Antibody Mutations at the Surface of an Archaeal HMA Domain

A leucine flanked by two glycines marks the end of a helix in the target, an HMA domain-containing protein from the Asgard group. It offers a hydrophobic side chain amid exposed backbone, with charged residues nearby. The binder is an antibody Fv. All structures and outcomes described here come from prediction, and none has been measured.

Target sequence: MTKKIQLEISGMSCNGCAASIGRALNQLEGIKEAEASYPKGSVTITFNEKTVSKEKIIETIEGLGYGVKRRNNLLRR

Starting antibody: VH: EVQLVESGGGLVQPGGSLRLSCAASGFDLSNDWIHWVRQAPGKGLEWVASILSKFGVIYYADSVKGRFTISADTSKNTAYLQMNSLRAEDTAVYYCARWPYLIRGRAAHYFDYWGQGTLVTVSS VL: DIQMTQSPSSLSASVGDRVTITCRASQSIGNRLAWYQQKPGKAPKLLIYSASNLASGVPSRFSGSRSGTDFTLTISSLQPEDFATYYCQQFNFDSKTVTFGQGTKVEIK

Antibody residues carry the prefix H: (heavy chain) or L: (light chain), and target residues have none. Numbering is sequential along each chain. Each variant is built on and compared with the current lead, initially the starting design.

The first variant, L:S28K, replaces a CDR-L1 serine that makes no steady target contact. The prediction is essentially unchanged, and the starting design stays. Lysine finds no lasting partner either, which probably explains the indifference.

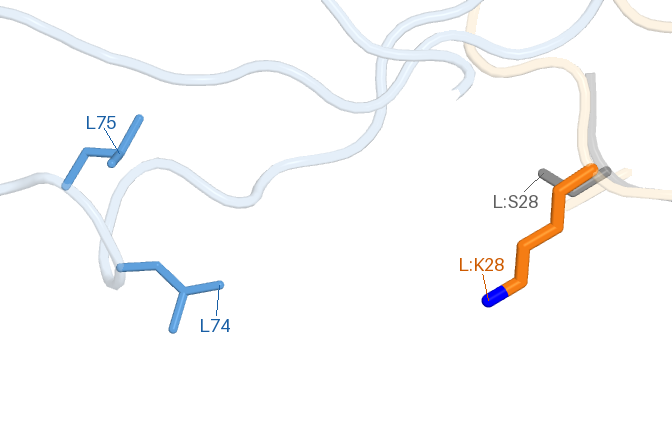
L:S28K is shown with target Leu74 and Leu75, with the old side chain gray, the new one orange and target residues blue. Only one of the repeated predictions is pictured each time, with dashes for its possible hydrogen bonds; only those that persist from model to model count as bonds in the text.

H:F55L/L:K96V alters both chains. In CDR-H2, H:Phe55 packs against Arg23, Ala24, Gln27 and Leu64, while its backbone hydrogen-bonds to Ser20 and Arg23. In CDR-L3, L:Lys96 bonds to the Gly11 backbone and rests on Gly11, Gly65 and Tyr66. The variant comes out far behind in the prediction, with no reliable binding arrangement. Leucine offers less surface and valine has no side-chain donor, but their effects cannot be separated.

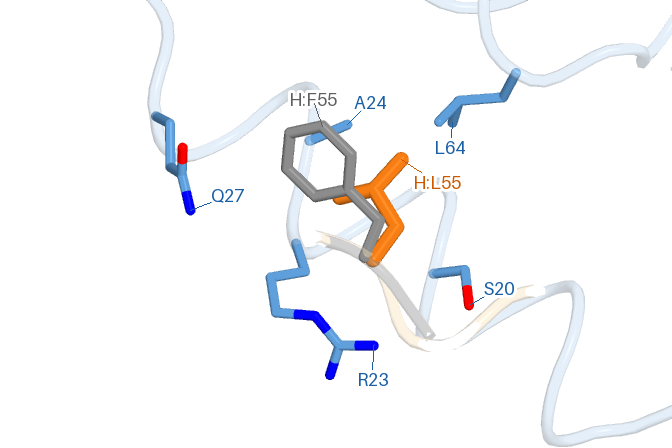
H:F55L is overlaid on the earlier pose, with Ser20, Arg23, Ala24, Gln27 and Leu64.

H:A107T enlarges a CDR-H3 alanine that lies against Glu62 and hydrogen-bonds to Glu59 through its backbone. The calculation disfavors it and cannot place the antibody with confidence. A branched side chain may fit poorly so close to the helix.

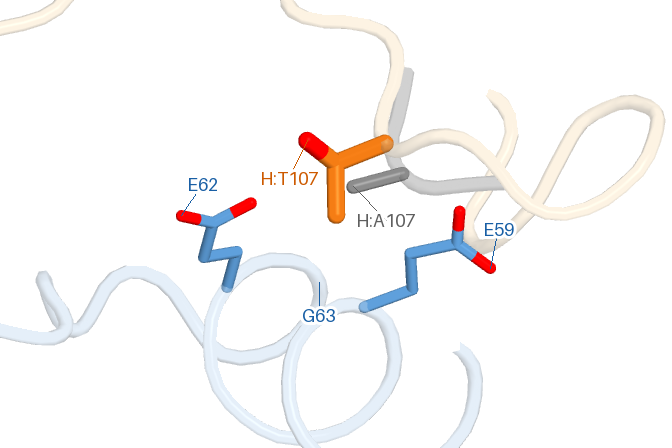
H:A107T is shown with Glu59, Glu62 and Gly63.

H:Y101F removes the hydroxyl from a CDR-H3 ring that sits on Gly63 and Leu64. This variant is a better predicted binder and becomes the current lead. Phenylalanine covers the same residues, so the gain may come from no longer holding an unpartnered polar group against a nonpolar patch.

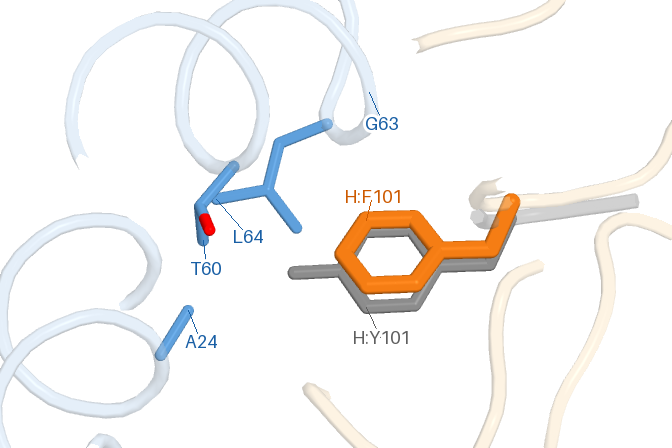
H:Y101F is shown with Ala24, Thr60, Gly63 and Leu64.

H:F101Y/H:L102E restores that hydroxyl and also replaces the neighboring leucine, which packs against Glu59. The predicted effect is strongly negative, and no dependable pose emerges. The reversion undoes an earlier gain, and the new glutamate could be repelled by Glu59, though the share of each is unknown.

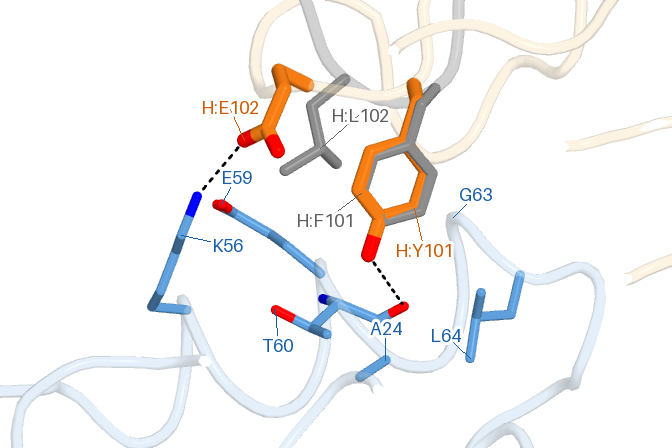
H:F101Y/H:L102E is shown with Ala24, Lys56, Glu59, Thr60, Gly63 and Leu64.

L:F93N exchanges a CDR-L3 ring spread across Glu62, Gly65, Tyr66 and Gly67 for a small amide. The result is expected to be a weaker binder. Asparagine only grazes the target. The bonds from H:Tyr59 to the Leu64 backbone and from H:His109 to the Glu62 backbone disappear, as does L:Lys96 packing on Gly11. The ring therefore seems to steady contacts beyond its own.

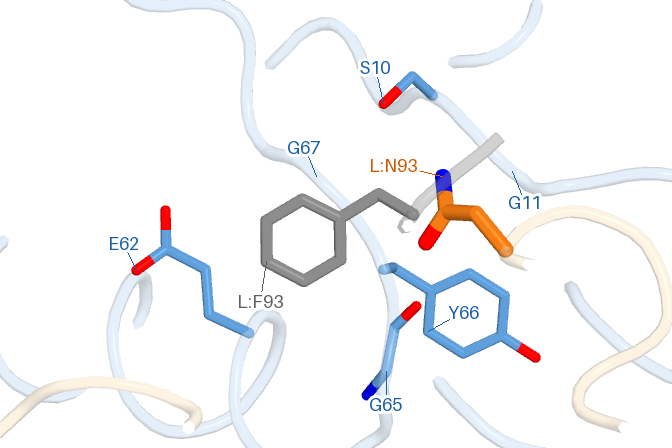
L:F93N is shown with Ser10, Gly11, Glu62, Gly65, Tyr66 and Gly67.

H:A107P puts proline in place of the alanine that touches Glu62 and bonds to Glu59. It comes out behind in the prediction. Packing on Glu62 survives, but the Glu59 bond goes, as expected for a residue without a backbone NH, and H:His109 loses its bond to Glu62. Together with the threonine result, this suggests a need for both small size and a free amide.

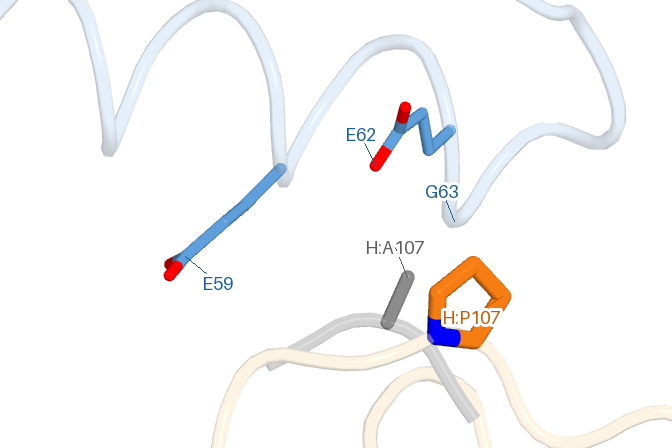
H:A107P is shown with Glu59, Glu62 and Gly63.

H:H109Y changes the CDR-H3 histidine that packs on Glu62 and bonds to its backbone. The variant is a much poorer predicted binder. Tyrosine keeps the hydrogen bond but not the packing, while H:Ala107 loses its bond to Glu59 and L:Phe93 lifts off Glu62. The longer side chain may preserve its bond by pushing its neighbors away from the helix.

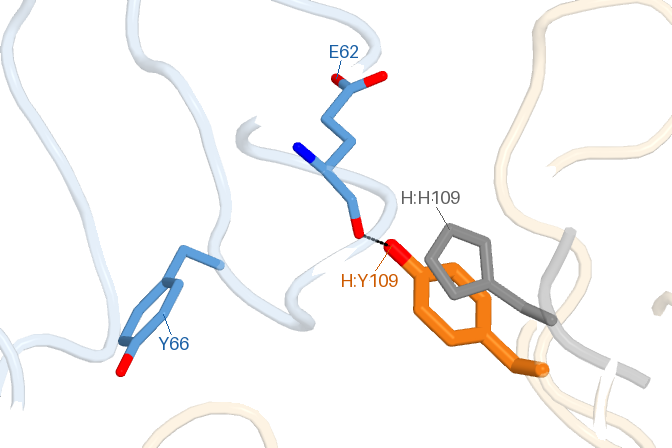
H:H109Y is shown with Glu62 and Tyr66.

H:R106E reverses the charge of a CDR-H3 arginine that packs on Glu59 and forms a salt bridge with it. The predicted effect is negative. Glutamate still touches Glu59, but the bridge is gone, and like charges presumably repel where opposite ones attracted.

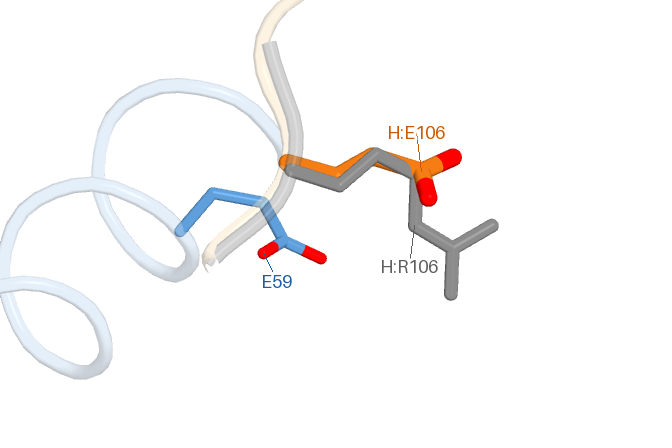
H:R106E is shown with Glu59.

L:F91S removes the CDR-L3 ring that rests on Gly65. This mutation is disfavored by the calculation. Serine makes no steady target contact, H:His109 loses its Glu62 bond, and L:Lys96 stops packing on Gly11 and Gly65. The ring probably supports the surrounding side chains as well as covering the glycine.

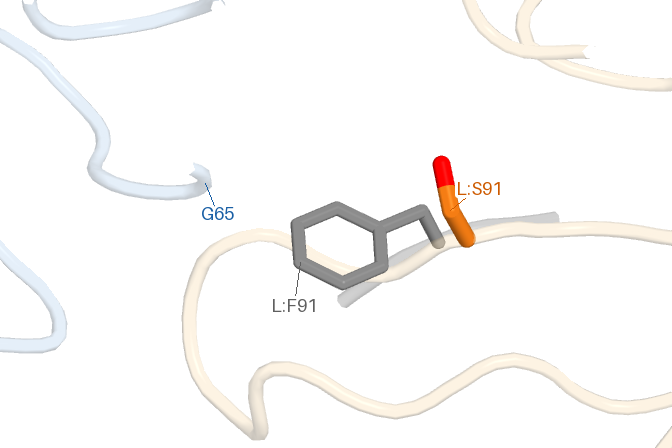
L:F91S is shown with Gly65.

H:L102Q substitutes a neutral amide for the leucine lying against Glu59. A far weaker binder is expected, and the modelled complex becomes uncertain. Since glutamine is uncharged, repulsion cannot be the whole explanation at this position. Nonpolar packing seems to matter even beside an acidic residue.

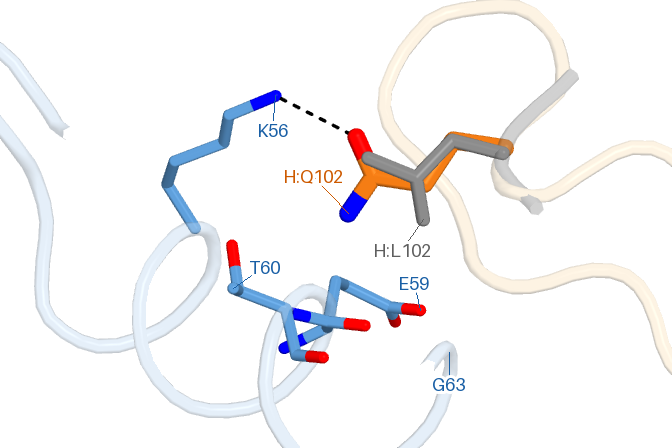
H:L102Q is shown with Lys56, Glu59, Thr60 and Gly63.

L:K96H replaces a lysine that, in the current lead, bonds to the backbones of Gly11 and Gly65 and packs on both and on Tyr66. The variant comes out ahead in the prediction and is carried forward. Histidine retains the bonds and the packing on Gly11 and Tyr66, although packing on Gly65 lapses, as does the H:Tyr59 bond to Leu64. These contacts do not explain the gain, but a stiffer, largely neutral donor may cost less to bury.

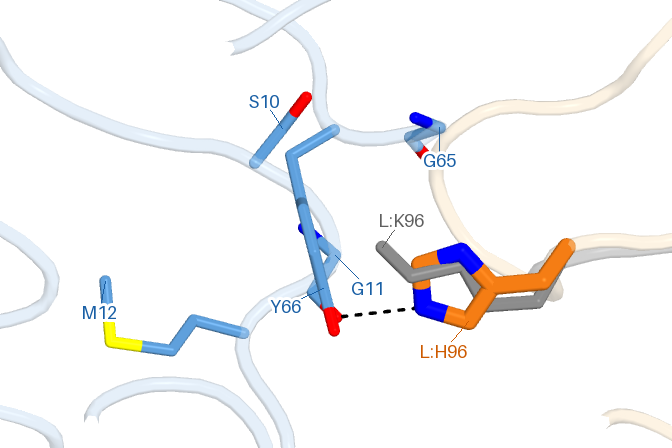
L:K96H is shown with Ser10, Gly11, Met12, Gly65 and Tyr66.

H:W33G deletes the CDR-H1 side chain that bonds to the Gly63 backbone and packs on Leu64. The calculation strongly disfavors it and yields no trustworthy pose. Glycine can supply neither side-chain interaction and may also loosen the loop.

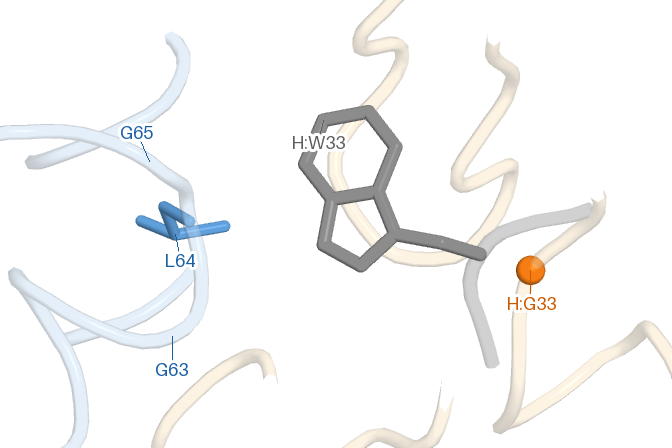
H:W33G is overlaid on the earlier pose, with Gly63, Leu64 and Gly65.

H:W33H/H:G56D gives the same tryptophan position a smaller ring and replaces a CDR-H2 glycine that only brushes Ser20 and Arg23. The pair is favored by the calculation, and both mutations enter the current lead. Histidine keeps the Gly63 bond and Leu64 packing, while aspartate adds a salt bridge to Arg23. Meanwhile, L:His96 lets go of Gly11 and Tyr66 and packs on Gly65. The new bridge is a plausible contributor, but neither mutation is tested alone.

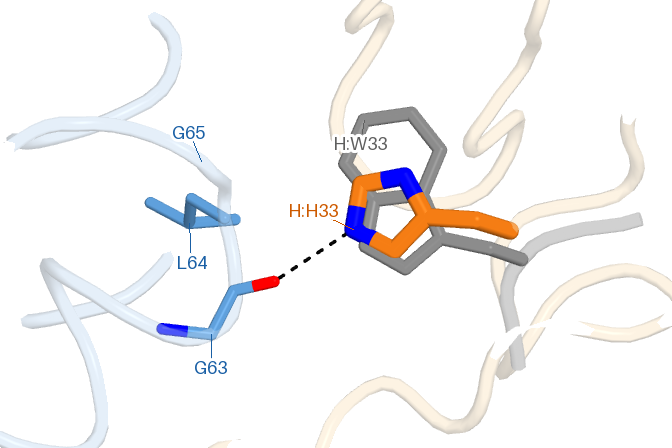
H:W33H is shown with Gly63, Leu64 and Gly65.

H:F55D places a carboxylate where phenylalanine packs on Arg23, Ala24, Gln27 and Leu64 and bonds through its backbone to Ser20. Predicted binding is much weaker. Aspartate touches and bonds to Ser20 and pairs with Arg23, but H:Asp56 loses its own bridge. The H:Tyr59 bond to Tyr66 and H:Leu102 packing on Glu59 also vanish. The variant apparently gives up broad aromatic contact merely to relocate a salt bridge.

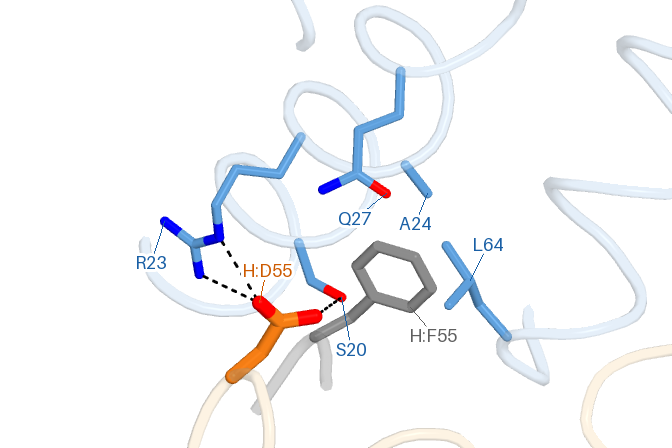
H:F55D is shown with Ser20, Arg23, Ala24, Gln27 and Leu64.

L:D94E lengthens a CDR-L3 aspartate that now only skims Ser10 and Gly11. The predicted effect is neutral, so aspartate stays. Glutamate is just as loosely engaged, suggesting that extra reach offers little here.

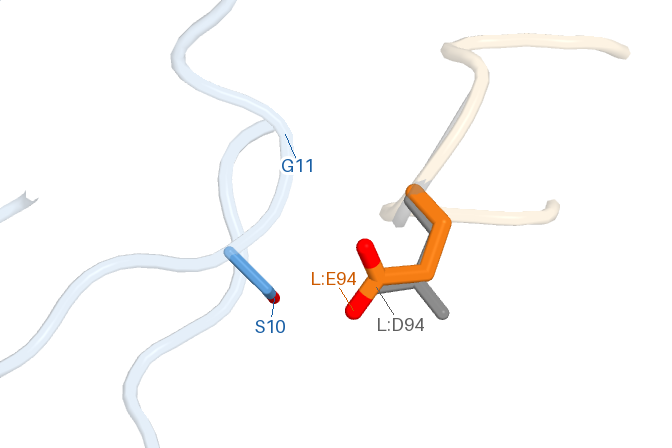
L:D94E is shown with Ser10 and Gly11.

The best design overall carries H:W33H/H:G56D/H:Y101F/L:K96H. It is a far better predicted binder than the starting antibody, and its interface is modelled with confidence.

Final antibody: VH: EVQLVESGGGLVQPGGSLRLSCAASGFDLSNDHIHWVRQAPGKGLEWVASILSKFDVIYYADSVKGRFTISADTSKNTAYLQMNSLRAEDTAVYYCARWPFLIRGRAAHYFDYWGQGTLVTVSS VL: DIQMTQSPSSLSASVGDRVTITCRASQSIGNRLAWYQQKPGKAPKLLIYSASNLASGVPSRFSGSRSGTDFTLTISSLQPEDFATYYCQQFNFDSHTVTFGQGTKVEIK

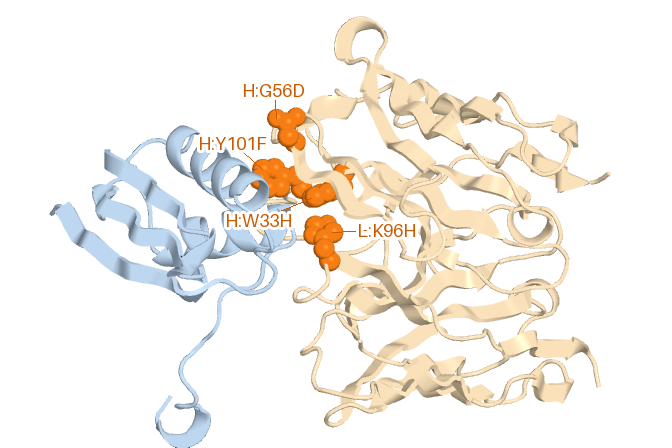
The whole final complex is shown with the target pale blue, the binder pale orange and the side chains that differ from the start as orange spheres.

The predictions favor a binder that surrounds the helix end and its adjoining loop with rings. H:Phe55 and H:Phe101 cover Leu64, while L:Phe91 and L:Phe93 cover Gly65 and its surroundings. Histidines at H:33, H:109 and L:96 suit the exposed backbone of Gly63, Glu62 and Gly65, respectively, and H:Tyr59 bonds to Tyr66. Beside Glu59, the calculations prefer nonpolar leucine at H:102 and a small residue with a free backbone NH at H:107. Complementary charges fit at the edges: H:Asp56 meets Arg23, and H:Arg106 rests on Glu59 while pairing with Glu55 in the final model. The predictions argue against replacing contact rings with small polar residues or glycine, enlarging H:107 or H:109, and placing polar side chains at H:102 or an acid at H:106.